# A nanobody against YbaA, side chain by side chain

The nanobody covered a largely helical surface of YbaA, an uncharacterized protein from Escherichia coli O157:H7, together with an adjoining loop and parts of its strands. Methionines and aromatic rings offered nonpolar contact there, while amide side chains and exposed backbone offered hydrogen bonds.

Target sequence: MKYVDGFVVAVPADKKDAYREMAAKAAPLFKEFGALRIVECWASDVPDGKVTDFRMAVKAEENEEVVFSWIEYPSKEVRDAANQKMMSDPRMKEFGESMPFDGKRMIYGGFESIIDE

Starting nanobody: QVQLQESGGGLVQAGGSLRLSCAASGRTFSTFFYGWYRQAPGKEREFVATISTGGVTVYADSVKGRFTISRDNAKNTVYLQMNSLKPEDTAVYYCAAAEGWLAIFVRRPDFIPYWGQGTQVTVSS

Predicted starting complex, target first:
């Protein structure tokens, strides 16, 4: 059963290309550490909610767009081991340091898949 | 919720040593990675060292070989042994914590959710 790390971030709209470039560089490294798939999605048709929505969840500012992303792993054990390896790998240093968004507003978590069809 | 309390700061001569401690309390100590960060006057908070749930350590280049981070799960305590101290090491030192999957962001303090109050380290020349 797959294990998923999910992310929602607010990225300045004028930093879309910078975000894509960094994400593209990072993706092969995640796969090297055991990820099956990495998907990064830029907002296209994200509606406003009455109680909550994607923009509210990350306190997105007027000049920002929402990114919805996830990383799939074969298991929680593989995901946990990947995190240990990434922590010490010098190639990950540039990725973590250069991401063009406010880390304080990022939402993230680990999820067990309950349906995977 | 994690609460973090640093201790062990103080004044020391260049070339000397100090050992910082961080007592952790709250939800779970063993599932978090921990780090030390520092902030000199007029500068941004910067990464010093981290230790993962599995005991893997990472150090800033400026402290590698001189500082050692460790953790004692039985005492819920994280340590920073600082040797060969230099005046450039003068700063407020902060203990920090996160659940272990944020490891790629250890060098970005804005990604770290839990912080102690800080302890002053002053290295005289």
């Amino acid at each position: 059963m797959k294990y998923v790390d999910g992310f929602v971030v607010a990225v300045p709209a004028d930093k879309k290309d910078a975000y894509r470039e960094m994400a593209a560089k990072a993706a092969p490294l995640f796969k090297e550490f055991g990820a099956l798939r990495i998907v990064e999605c830029w907002a296209s048709d994200v509606p406003d909610g009455k109680v909550t929505d994607f923009r509210m969840a990350v306190k997105a500012e007027e000049n920002e767009e929402v990114v919805f992303s996830w990383i799939e792993y074969p298991s929680k054990e593989v995901r946990d081991a990947a995190n240990q390896k990434m922590m010490s790998d010098p190639r990950m240093k540039e990725f973590g340091e250069s991401m063009p968004f406010d880390g304080k507003r990022m939402i993230y978590g680990g999820f067990e898949s309950i349906i995977d069809e | 919720q994690v609460q973090l309390q640093e201790s062990g700061g103080g004044l020391v001569q260049a070339g000397g040593s100090l050992r910082l401690s961080c007592a952790a309390s709250g939800r779970t100590f063993s599932t978090f990675f921990y780090g030390w960060y520092r902030q000199a006057p007029g500068k941004e908070r910067e990464f010093v060292a981290t230790i993962s749930t599995g005991g893997v350590t990472v150090y800033a280049d400026s402290v590698k070989g001189r500082f050692t981070i460790s953790r004692d799960n039985a005492k819920n305590t994280v340590y920073l042994q600082m040797n060969s101290l230099k005046p450039e090491d003068t700063a407020v030192y902060y203990c920090a914590a996160a659940e272990g999957w944020l490891a790629i962001f250890v060098r970005r303090p804005d990604f770290i959710p839990y912080w102690g109050q800080g302890t002053q380290v002053t290295v005289s020349s």

All complexes were modelled, and every effect on binding was computed from those models rather than measured. Numbering runs sequentially along each chain and follows no antibody scheme. Each candidate carried swaps in the binder and was compared with its parent, the best design up to that point.

## 1. S52I + W101Q + R108W

In CDR2, S52 hydrogen-bonded to target Q84 and touched M87. In CDR3, W101 lay against target F7, R79, M106 and Y108, while R108 hydrogen-bonded to the target backbone at E97, M99 and F101. With these swaps in place, the binder was predicted to match the parent, which was retained.

The binder shifted position. I52 kept the packing without the hydrogen bond, Q101 only grazed the target, and W108 met target F95 and M99 and bonded to the G96 backbone. New contacts may have offset lost ones.

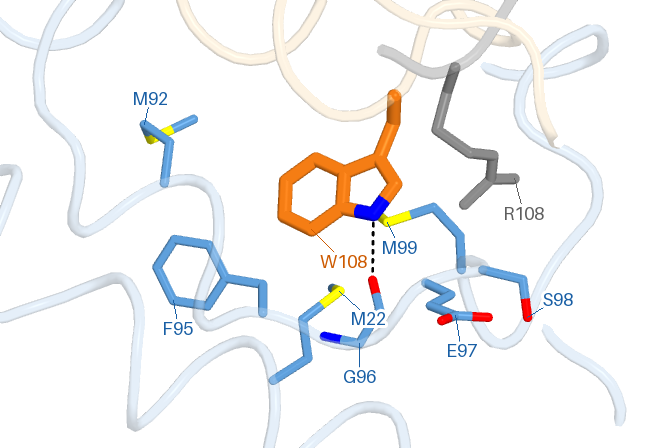
R108W near target F95, G96, E97 and M99, with the old side chain gray, the new one orange and target residues blue. Only one of the repeated predictions is pictured each time, with dashes for its possible hydrogen bonds; only those that persist from model to model count as bonds in the text.

## 2. T53L

T53 in CDR2 made only glancing contact with target Q84. The T53L variant was predicted to engage the target about as strongly as the parent did, and was set aside.

L53 bonded to target Q84 through its backbone, an interaction that needs no leucine side chain, while binder V58 lost contact with target S88.

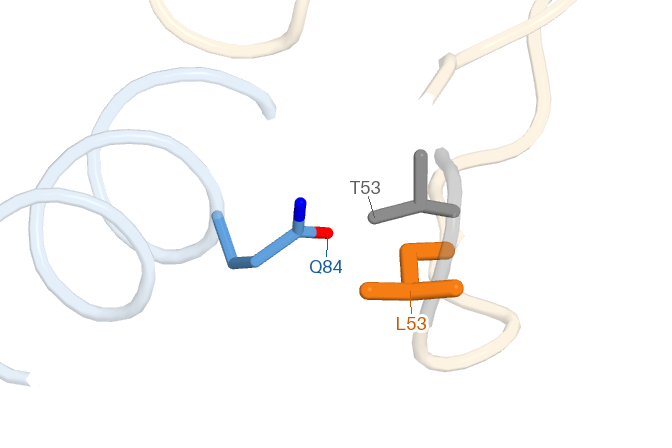
T53L beside target Q84.

## 3. S52E + I104H + D110N

Binder S52 bonded to target Q84, and I104 in CDR3 rested on target M86 and M92. D110, also in CDR3, bonded to the target backbone at G103 and K104, close to the like-charged D102. What these swaps did to predicted binding was weaken it greatly, and they were dropped.

No reliable binding arrangement emerged. Added charge, a more polar residue among methionines or altered hydrogen bonding could each have contributed.

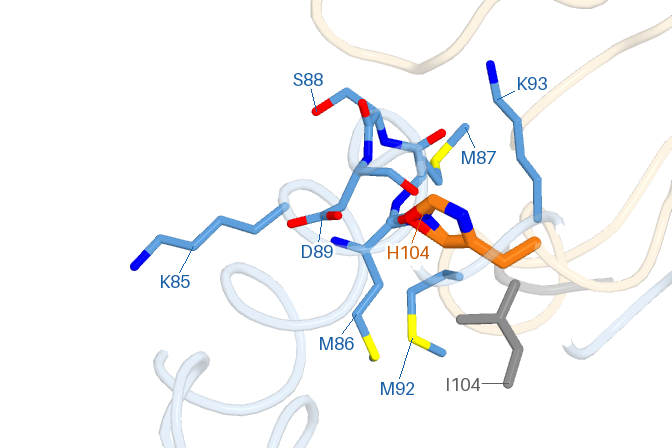
I104H near target M86, M87 and M92.

## 4. W101G

The large ring of binder W101 spanned target F7, R79, M106 and Y108. With W101G in place, the binder fell far short of the parent in the prediction, so tryptophan stayed.

The complex could not be modelled with confidence. Since glutamine had been tolerated here alongside other swaps, the likely trouble was losing the side chain altogether, or loosening the loop with glycine.

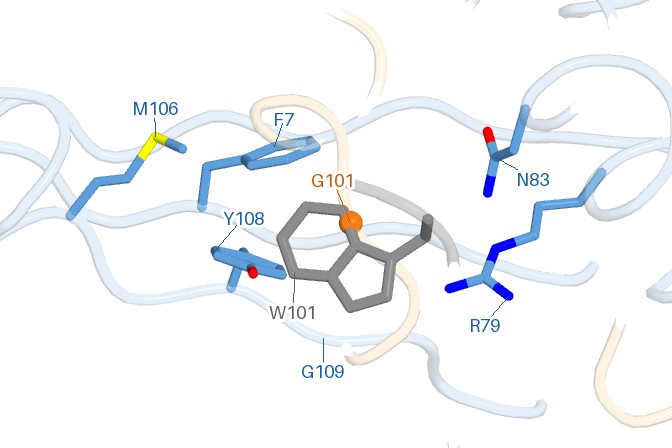
W101G near target F7, R79, M106 and Y108.

## 5. I104E

Binder I104 made nonpolar contact with target M86 and M92. The I104E variant engaged the modelled target about as strongly as the parent did, and was not kept.

E104 lay against target M92 and F95, perhaps using the nonpolar stretch of its side chain. Elsewhere, binder W101 exchanged target F7 and Y108 for N83, and binder E99 gained a backbone hydrogen bond to target Y108.

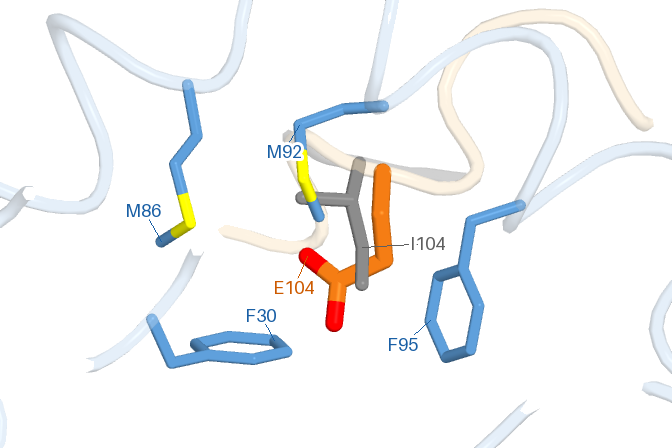
I104E among target F30, M86, M92 and F95.

## 6. D110W

Binder D110 held the target backbone at G103 and K104, despite the nearby negative charge of target D102. The computed effect of D110W was to weaken binding severely, and the parent stood.

No trustworthy placement was found. Any relief of charge repulsion was probably outweighed by replacing a small hydrogen-bonding group with a bulky ring.

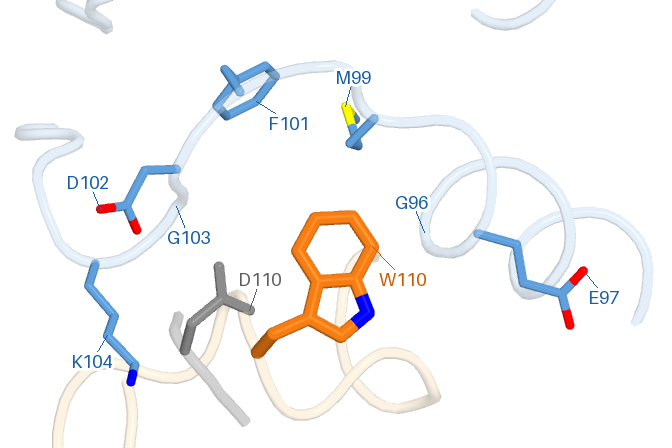
D110W near target D102, G103 and K104.

## 7. A103G

In CDR3, A103 touched target M87. With A103G in place, the binder slightly outperformed the parent in the prediction and became the new parent.

Binder G103 made a backbone hydrogen bond to target N83 in place of that contact. A small adjustment of the loop may have allowed it.

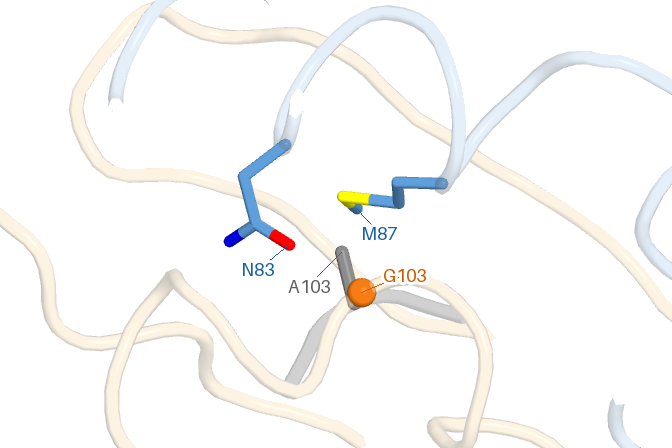
A103G beside target N83 and M87.

## 8. V56S + R107L + F111S

V56 in CDR2 skimmed target Q84, M87 and S88. In CDR3, R107 lay along target K93 and E97, and F111 sat against target F101, G103 and M106. This variant was predicted to engage the target far less strongly than the parent did, and was discarded.

Its placement was too uncertain to interpret. Losing the aromatic ring of F111 was a plausible cause, but could not be separated from the other swaps.

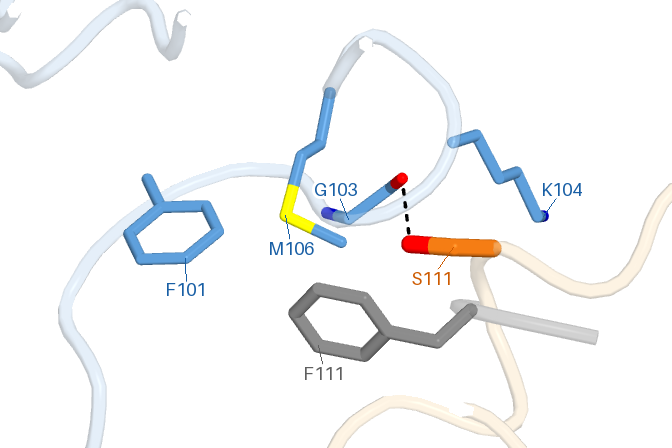
F111S near target F101, G103, K104 and M106.

## 9. I104P

In this parent, I104 rested on target M92. What I104P did to predicted binding was leave it essentially unchanged, so isoleucine remained.

P104 touched target M92 and F95. Binder R108 gained a bond to the backbone of target G96, while binder S52 lost its bond to target Q84. The loop seemed to accommodate the rigid proline by trading contacts.

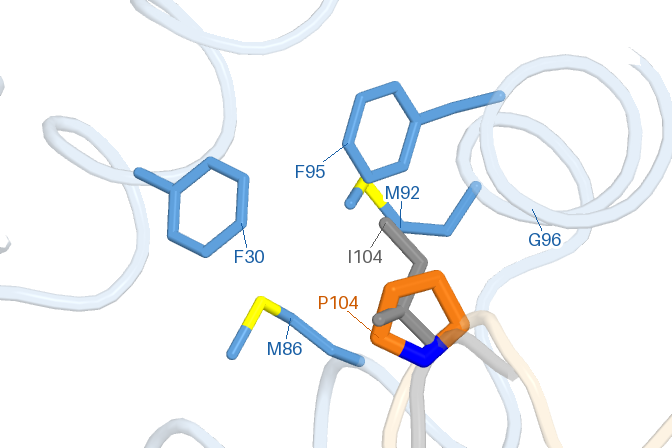
I104P near target M86, M92 and F95.

## 10. V56I + W101I + G103S

Binder V56 only brushed target Q84, M87 and S88. Binder W101 now leaned on target Y108, and binder G103 bonded to target N83. With these swaps in place, the binder was predicted to outperform the parent by a wide margin, and all were carried forward.

I56 packed against target Q84, I101 against the target's strand residues D5, F7, Y108 and G109, and S103 against target N83 and M87. A compact, branched side chain may have fitted the strands better than tryptophan, although the gain belonged to the combination.

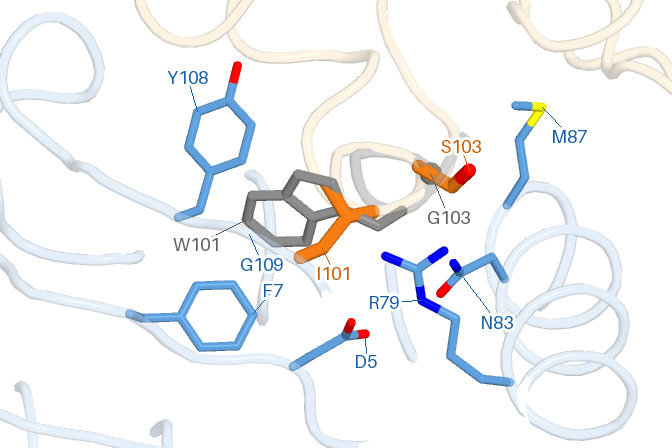
W101I + G103S near target D5, F7, N83, M87, Y108 and G109.

## 11. I104L

Binder I104 now contacted target M86, M92 and F95. The I104L variant was expected to engage the target about as strongly as the parent did, and was not adopted.

L104 touched target M92 and G96, and binder R107 lost a salt bridge to target E97. Like glutamate and proline, leucine preserved contact with target M92, suggesting a site with loose demands on shape.

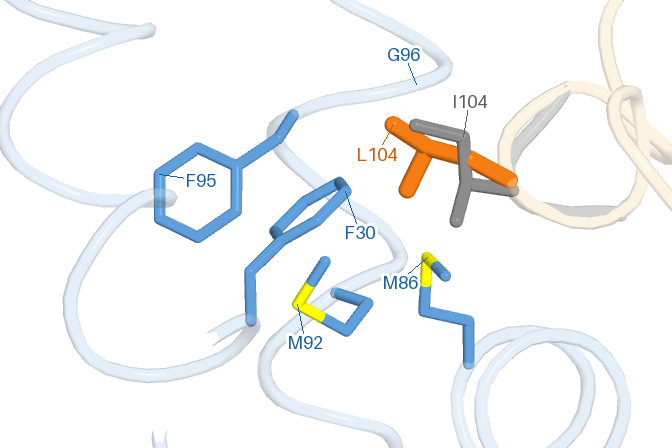
I104L near target M86, M92, F95 and G96.

## 12. F33L + S52F + V58F

F33 in CDR1 and S52 and V58 in CDR2 all touched target M87. S52 also bonded to target Q84, and V58 reached target S88. What these swaps did to computed binding was weaken it, and the parent was kept.

L33 and F58 scarcely reached the target. F52 lay against target N83, Q84 and M87, but the hydrogen bonds from binder positions 52 and 54 to Q84 disappeared. New CDR1 bonds to target K76 and D80 apparently did not make up for the poorer fit.

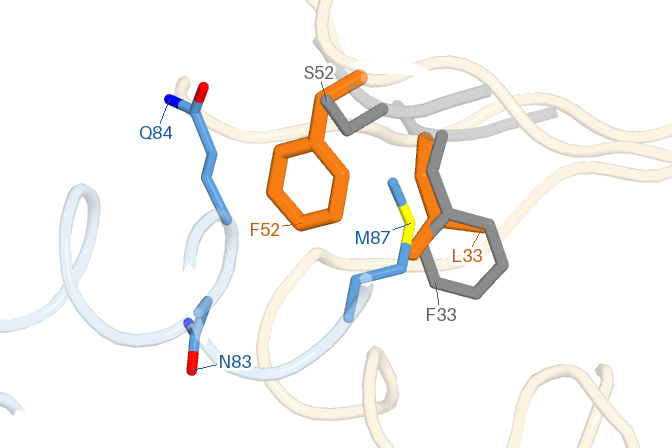
F33L + S52F beside target N83, Q84 and M87.

## 13. E99P

E99 in CDR3 made only marginal contact with target Y108. With E99P in place, the binder edged past the parent in the prediction and replaced it.

P99 was just as marginal, and binder R107 lost its salt bridge to target E97, so the contacts did not explain the gain. Proline may have favored a useful loop shape.

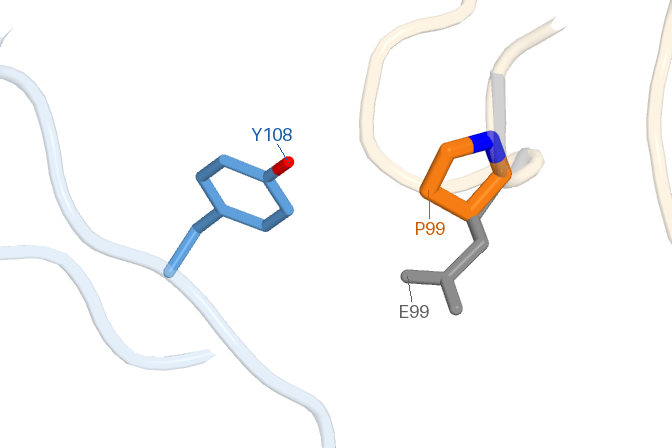
E99P beside target Y108.

## 14. F111L

Binder F111 nestled against target F101, G103 and M106. The F111L variant was predicted to engage the target less strongly than the parent did, so phenylalanine stayed.

L111 no longer reached target F101, and binder D110 lost its backbone bond to target K104, although the R107 salt bridge returned. The larger ring probably both filled this site and steadied its neighbor.

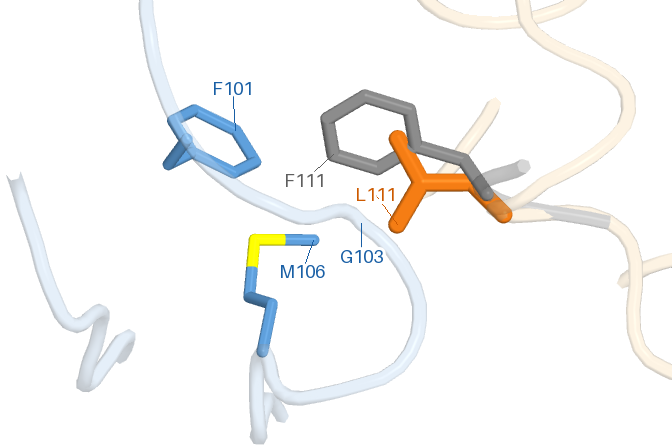
F111L among target F101, G103 and M106.

## What YbaA wanted from a binder

The best design was candidate 13, which carried V56I + E99P + W101I + A103S relative to the start. It was predicted to bind far better than the starting nanobody, with a confidently modelled interface.

Final sequence: QVQLQESGGGLVQAGGSLRLSCAASGRTFSTFFYGWYRQAPGKEREFVATISTGGITVYADSVKGRFTISRDNAKNTVYLQMNSLKPEDTAVYYCAAAPGILSIFVRRPDFIPYWGQGTQVTVSS

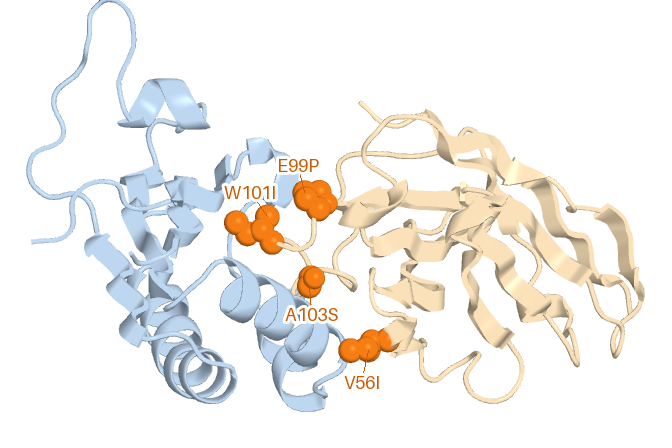
The final complex, with the target pale blue, the binder pale orange and side chains that differ from the start as orange spheres.

CDR3 carried most of the interface. The predictions favored a branched hydrophobic residue at binder position 101 against the target's strands, together with a small residue at 103 and isoleucine at 56. They also favored keeping aspartate at 110 for hydrogen bonds to the target backbone and an aromatic ring at 111, with a slight preference for proline at 99. Around target Q84 and M87, the preferred binder set was aromatic F33, small polar S52 and compact V58.

Binder position 104 was permissive, accepting glutamate, proline or leucine with little predicted change. The predictions argued against glycine at 101, tryptophan at 110, a smaller side chain at 111, and bulky rings at 52 and 58 combined with leucine at 33.